Reading the interface between a minibinder and a bacterial OB domain protein

The target is a bacterial transport-associated OB type 1 domain-containing protein: MNKIIAEVQEINETEIVTYIHVNSGDTVLHLTKSKKPAWLHVGDKVSCSFQEGAVCMSKDCPGKLSIENILPVQLKNVRKCDSLCELTLESKMGKIVSLITANAYDDLELHEGCEAMVLLRGVDISLDPILVPMKAGSF

The starting design is an 86-residue minibinder: PSVKEIFMEKVDEQLLILKRKLSKKEREEVKLVILKDLKGMNDADKIEYAEDVFEVLYNFAKENGFSDKDLQKLINSEIEFLKAVQ

Predicted complex (target, then binder):
């Protein structure tokens, strides 16, 4: 599970969906929810969570996509097994872990040290309130 | 008892389980944040928020190496809440 601390910049409610923008430093994340969580307000610090399998990869800068979050990263470490690769990525938001198939890793011609792009759908990001104090060294 | 009253009772119970890693001041701060967030919520929203709060406290316990017995006490406290608010 990836976790990023961010601040709510904007909440835009429509009849069907709610669009949420959060800032992690200079990086903007776009989230899509079926409804606004009742506890959520602009200016709140929040925990953003997303599964490693939801973190898709592109070797190059993609063109126009329906995917809202496209983030530059550097591939720091690869744990490759027969069917899966666990990718440790460095971003401006900090460490991100991606889990992709070994075939995708090979087809993308990824390697440790390369630059790449993370693709992350706004629907795949969960929000949690920050209730407990953060430990020193956790962030 | 109201949903809020049942919820805050279970929060107190769970925070006491976590006292090895949350000081008295920290536990009071958690309760103040929860009380602030509850303002203006209807009962359905309070129940959804309570589930989010319990998940955060459970994950905190798990990440801080609490025993399986303590983790089960947190789960039982949440189950009791859900039964009480039905």
């Amino acid at each position: 599970m990836n976790k990023i601390i961010a601040e709510v910049q904007e909440i835009n409610e429509t009849e069907i969906v709610t669009y949420i923008h959060v800032n992690s430093g200079d990086t903007v994340l776009h989230l899509t929810k079926s409804k606004k969580p009742a506890w959520l307000h602009v200016g709140d610090k929040v925990s953003c969570s997303f599964q490693e399998g939801a973190v898709c990869m592109s070797k190059d800068c993609p063109g126009k996509l329906s995917i809202e979050n496209i983030l530059p990263v550097q591939l720091k470490n690869v744990r490759k097994c027969d069917s899966l690769c666990e990718l440790t990525l460095e971003s401006k938001m900090g460490k991100i872990v991606s889990l992709i198939t070994a075939n995708a890793y090979d087809d993308l011609e990824l390697h440790e040290g390369c630059e790449a792009m993370v693709l992350l759908r706004g629907v795949d990001i969960s929000l949690d309130p920050i209730l407990v104090p953060m430990k020193a060294g956790s962030f | 008892p109201s949903v809020k009253e049942i919820f805050m009772e279970k929060v107190d119970e769970q925070l006491l389980i976590l006292k090895r890693k949350l000081s008295k001041k920290e536990r009071e701060e958690v309760k103040l944040v929860i009380l602030k967030d509850l303002k203006g919520m209807n009962d359905a929203d309070k129940i959804e928020y309570a589930e989010d709060v319990f998940e955060v406290l459970y994950n905190f316990a798990k990440e801080n190496g609490f025993s399986d017995k303590d983790l089960q006490k947190l789960i039982n406290s949440e189950i009791e809440f859900l039964k009480a608010v039905q």

The site lies mostly on two target loops, one carrying Lys35, Ala38 and Trp39, the other Pro129, Leu131, Val132 and Lys135. Target strands add Lys3 and Asp128. The binder faces them mainly with helices 2 and 3.

All structures and mutation effects here are computed predictions, not measurements. Each step mutates the working design, meaning the best so far, and is compared with it.

1. Is there any binding penalty from M41L? Prediction: none, and no bonus either. The binder's loop residue Met41 touches target Ala38 and Trp39, whereas leucine reaches only Ala38. This Trp39 contact seems dispensable, but with nothing gained, methionine stays.

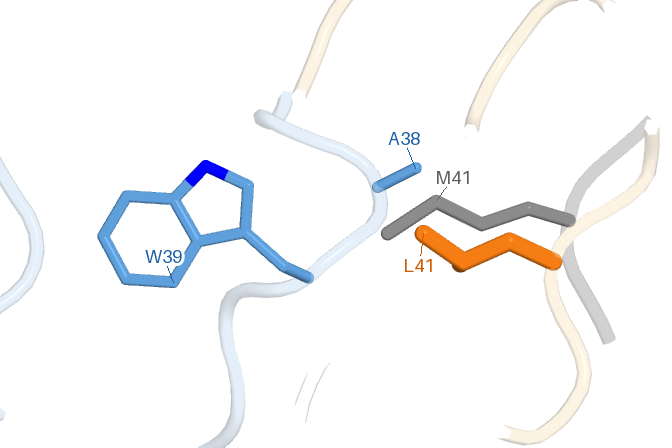
M41L beside target Ala38 and Trp39, with the old side chain gray, the new one orange and target residues blue. Here and below, any dashes link polar atoms that lie close in one sampled model; the text follows the consensus of the predictions, so the two can differ.

2. Were the binder to carry V53D, how would it fare? Prediction: likely worse than the working design. Val53 on helix 3 rests against target Leu131, and with aspartate the binder cannot be placed reliably. Burying a charge against leucine is probably costly, so valine stays.

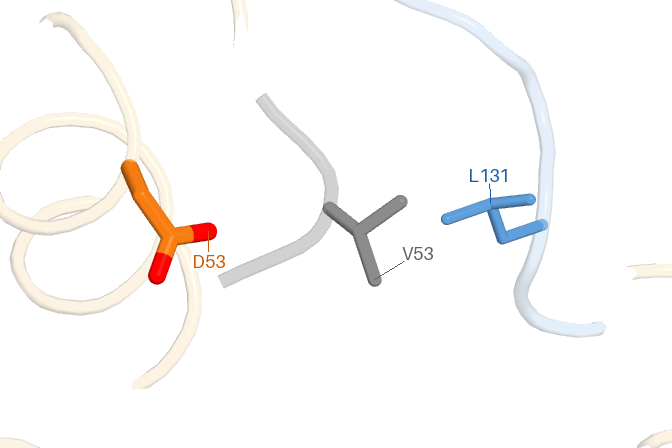
V53D overlaid on the earlier pose, beside target Leu131.

3. Would D52A count as an affinity-maturing mutation? Prediction: yes, modelled affinity improves. Asp52 on helix 3 hydrogen-bonds to target Trp39, while alanine nestles against both Trp39 and Pro129. Binder Glu48 gains packing and a backbone hydrogen bond at target Ala38, which binder Met41 releases. A methyl group may suit the two rings better than a carboxylate does. D52A is carried forward.

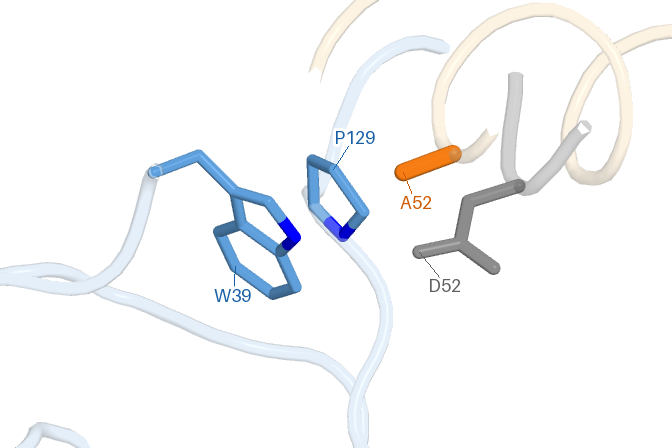
D52A with target Trp39 and Pro129.

4. What do L22M, V33N, V56L and N64S together do to binding? Prediction: they weaken it greatly. Binder Val33 and Val56 both meet target Leu131, while binder Leu22 and Asn64 only graze the site. The variant has no dependable modelled arrangement, so its contacts cannot single out a cause. All are dropped.

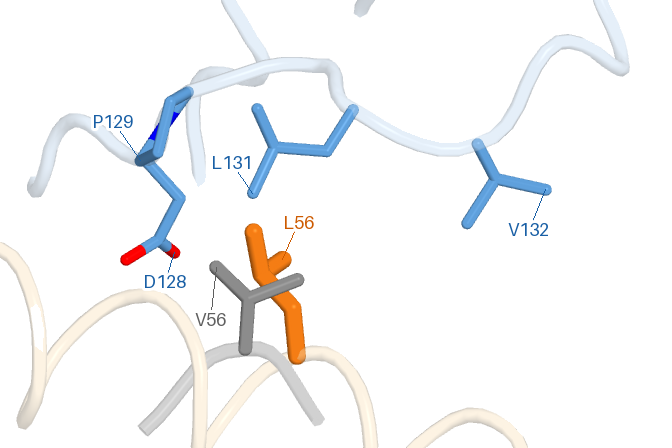
V56L with target Asp128, Pro129, Leu131 and Val132.

5. In the model, do L22A, E48N, V56L and E63L tighten or loosen the complex? Prediction: they loosen it greatly. They remove the charges that pair binder Glu48 and Glu63 with target Lys35 and Lys3, and again enlarge binder Val56. Any of the mutations could contribute, and the new placement is uncertain. None is kept.

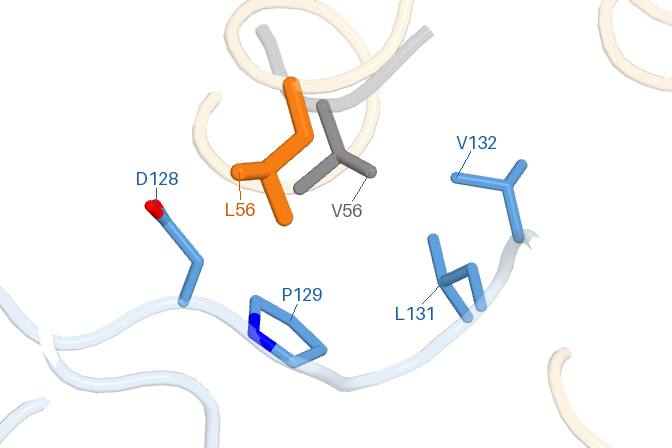
V56L overlaid on the earlier pose, near target Asp128, Pro129 and Leu131.

6. Hypothetically, would Y49I make binding worse or better? Prediction: far worse. Tyr49 on helix 3 lies against target Trp39 and Pro129, and isoleucine yields no trustworthy complex. A branched aliphatic group probably cannot replace the broad ring face, so tyrosine stays.

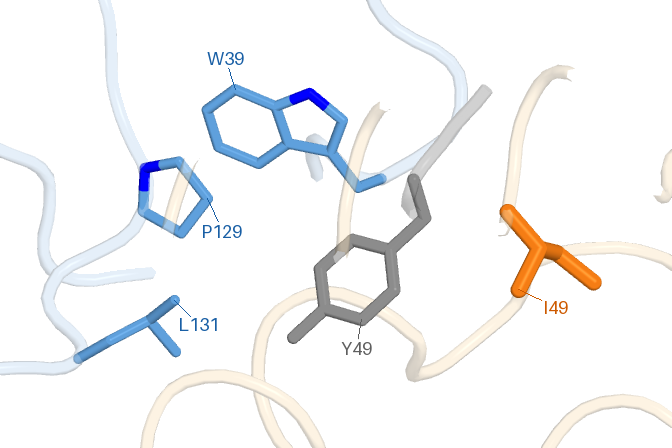
Y49I overlaid on the earlier pose, with target Trp39, Pro129 and Leu131.

7. Does E63D carry a binding penalty? Prediction: neither a penalty nor a bonus. Both acids reach from helix 3 to form a salt bridge with target Lys3, suggesting that length matters little here. The working design keeps Glu63.

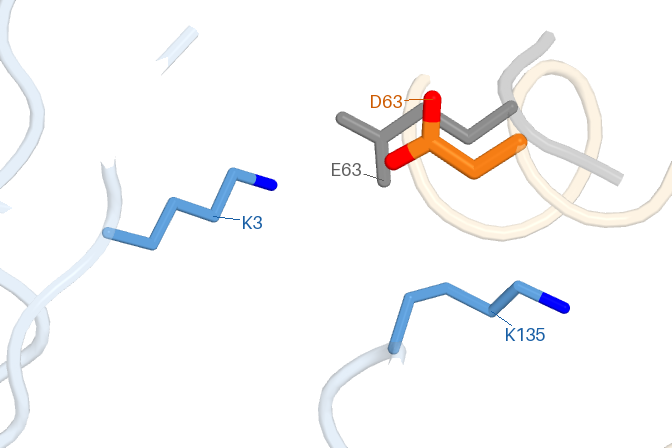
E63D with target Lys3 and Lys135.

8. How would the binder fare with V56L alone? Prediction: likely far worse. Val56 on helix 3 fits against target Asp128, Pro129 and Leu131, and leucine leaves the docking unresolved. The space seems closely matched to valine, which stays. This mutation could suffice to explain steps 4 and 5, though that does not clear its companions.

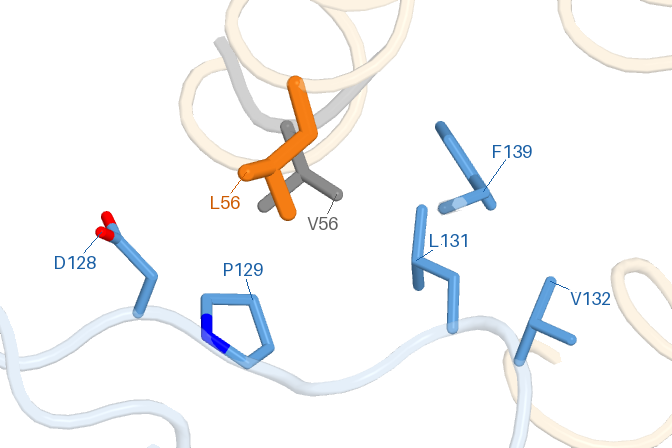
V56L among target Asp128, Pro129, Leu131, Val132 and Phe139.

9. Would D37K mature affinity? Prediction: yes, by a large computed margin. Asp37 on helix 2 has no stable partner in the working design. Lysine lies along target Trp39, hydrogen-bonds to its backbone and to His41, and forms a salt bridge with Asp44. Its reach and positive tip plausibly explain the gain. The binder also shifts, bringing its Val56 and Phe60 onto target Phe139 and its Leu57 onto Leu131. In exchange, binder Glu26 leaves target Pro133, and binder Glu48 loses its bridge to Lys35. D37K is carried forward.

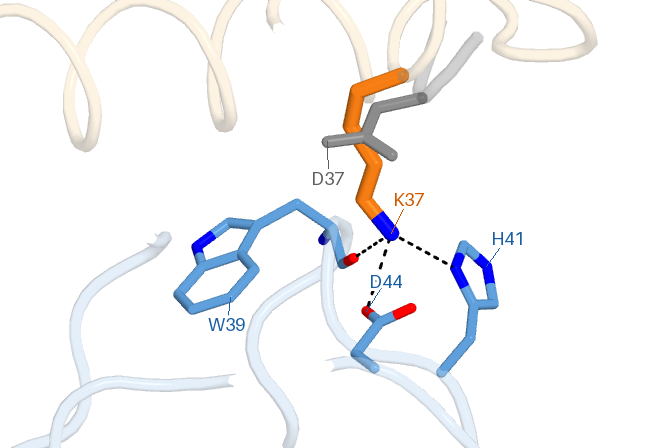
D37K with target Trp39, His41 and Asp44.

10. What does D45S do to binding? Prediction: it weakens it sharply. Asp45 on helix 3 sits against target Ala38, and the serine variant cannot be positioned with confidence. That modest contact does not explain so large a loss. Aspartate stays.

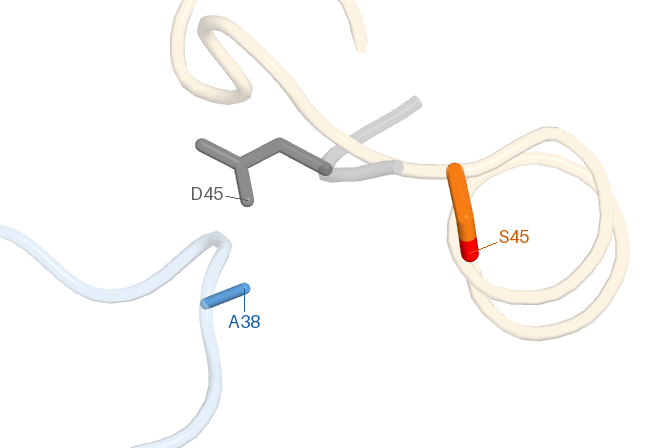
D45S overlaid on the earlier pose, beside target Ala38.

11. Does V56W tighten or loosen the modelled complex? Prediction: it loosens it greatly. Tryptophan keeps target Leu131 and reaches Val132, but gives up Asp128, Pro129 and Phe139. Neighbouring binder Leu57 also loses its hold on Leu131. The indole is probably too bulky for the space, so valine stays.

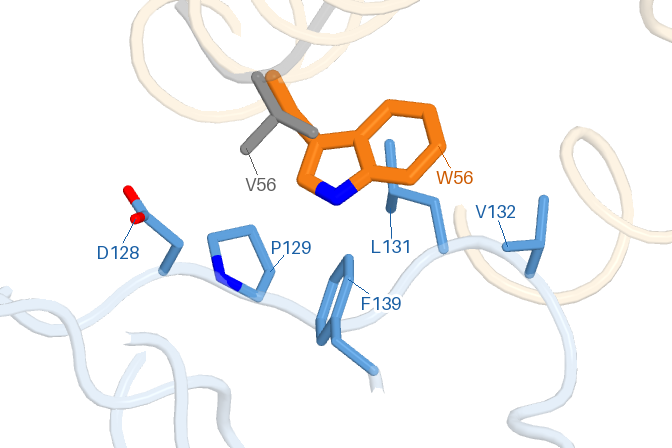
V56W among target Asp128, Pro129, Leu131, Val132 and Phe139.

12. Would V33Y, I34L, A52L and F60W make binding worse or better? Prediction: worse. Each position keeps its partners, and binder Tyr33 adds target Val132. However, binder Lys37 loses its packing against target Trp39, and binder Glu48 lets go of Ala38. Added bulk may disturb the fit at that loop, though no mutation is isolated. The set is dropped.

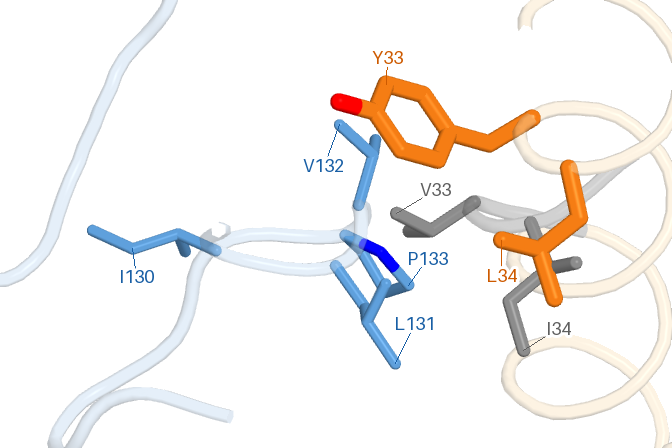
V33Y and I34L with target Ile130, Leu131, Val132 and Pro133.

13. Any binding penalty from Y49M? Prediction: yes, a large one. Methionine replaces the binder ring that meets target Trp39 and Pro129, and no reliable arrangement emerges. A flexible hydrophobic chain fails as the branched one does, which points to a need for tyrosine's shape. Tyr49 stays.

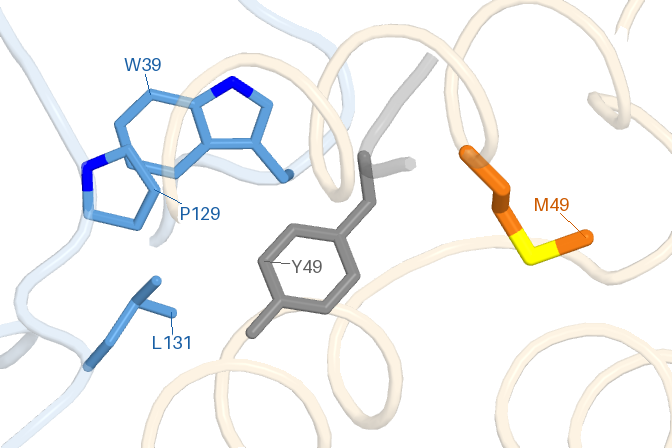
Y49M overlaid on the earlier pose, with target Trp39, Pro129 and Leu131.

14. Were the binder to carry F60I, how would it fare? Prediction: likely on par with the working design. Phe60 on helix 3 leans on target Phe139, whereas isoleucine merely brushes Val132, and binder Val56 loses Phe139 too. These contacts apparently add little. Phenylalanine stays.

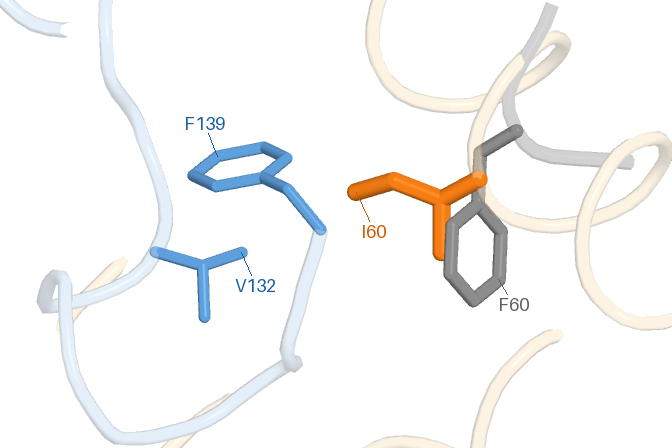
F60I with target Val132 and Phe139.

15. Would K25D, E29W, V33F and E63W mature affinity? Prediction: no, expected affinity erodes severely. On helix 2, position 25 stays clear of the target, Trp29 meets target Pro133, and Phe33 retains target Leu131. The binder loses Glu63's salt bridge to Lys3 and Lys37's packing against Trp39. These losses may outweigh the added aromatic surface, but their effects cannot be separated. None is kept.

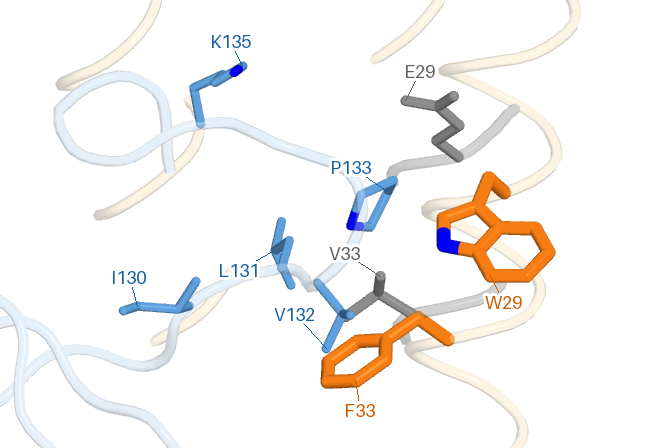
E29W and V33F with target Leu131, Val132, Pro133 and Lys135.

16. What do K21E, E55N, K73E and I79A do to binding? Prediction: they strengthen it. Glu21 on helix 1 gains a backbone hydrogen bond with target Lys135. On helix 3, neutral Asn55 replaces an acid close to target Asp128, plausibly easing repulsion. Binder Val30 also gains target Phe139, while positions 73 and 79 on helix 4 make no lasting contact before or after. The credit belongs to the group, and all four are carried forward.

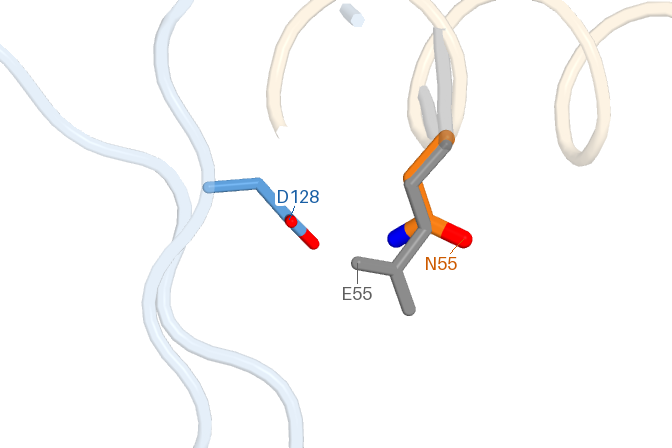
E55N beside target Asp128.

17. In the model, do L18F, L22F, V56E and F60Y tighten or loosen the complex? Prediction: they loosen it greatly. Binder Glu56 puts a negative charge near target Asp128 and loses Pro129 and Phe139. Binder Phe22 and Tyr60 keep target Phe139, but binder Val30 loses it, and position 18 stays out of contact. Repulsion is a plausible cause, though it is not isolated. The set is dropped.

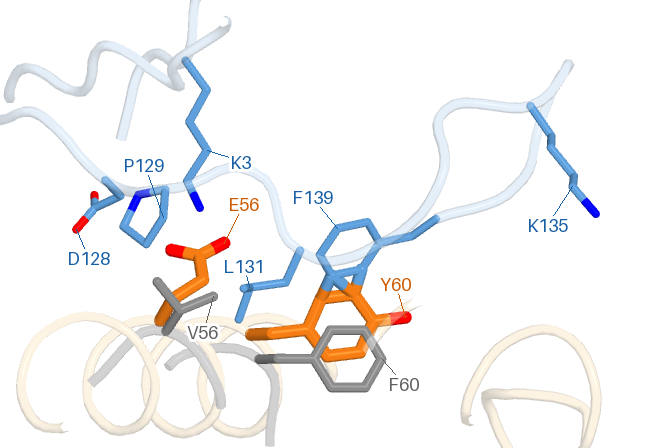
V56E and F60Y with target Asp128, Pro129, Leu131 and Phe139.

18. Hypothetically, would V30F make binding worse or better? Prediction: far worse. Val30 on helix 2 touches target Leu131, Val132 and Phe139. Phenylalanine loses Phe139, and binder Glu26 loses its salt bridge to target Lys135. The larger ring may push this target loop aside, so valine stays.

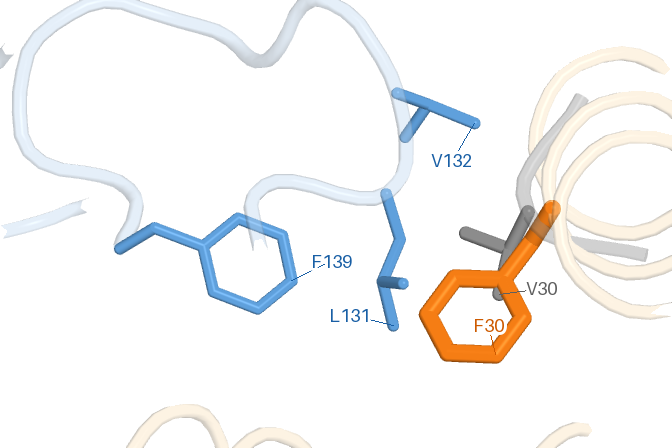
V30F with target Leu131, Val132 and Phe139.

The best design is the one from step 16, which carries K21E, D37K, D52A, E55N, K73E and I79A and is predicted to bind far better than the start: PSVKEIFMEKVDEQLLILKRELSKKEREEVKLVILKKLKGMNDADKIEYAEAVFNVLYNFAKENGFSDKDLQELINSEAEFLKAVQ

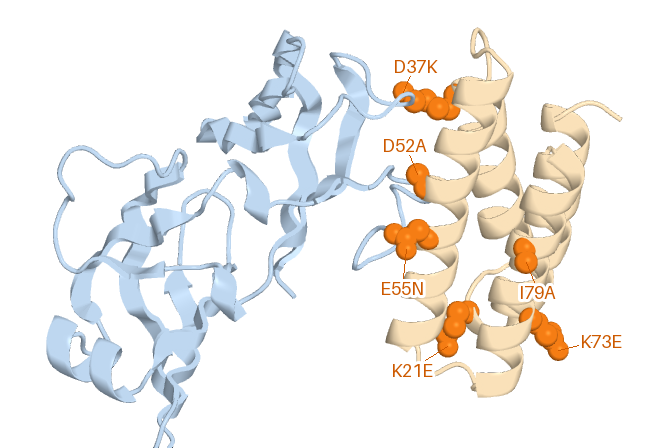
The final complex, with the target pale blue, the binder pale orange and side chains that differ from the start as orange spheres.

Around target Trp39, the predictions favor a binder with lysine at 37 to reach His41 and Asp44, tyrosine at 49 and a small alanine at 52. They also favor keeping binder Asp45, for reasons the contacts leave unclear. Around target Leu131, they favor compact hydrophobic side chains, with valine at binder positions 30, 53 and especially 56.

At the edges, the favored design sets binder acids at 26, 48 and 63 against target Lys135, Lys35 and Lys3, and a neutral residue at 55 beside target Asp128, although none of these charges is tested alone. Binder positions 41, 60 and 63 tolerate the similar side chains tried singly. The changes to avoid are extra bulk at 30 or 56, an acid at 53 or probably 56, and loss of the ring at 49.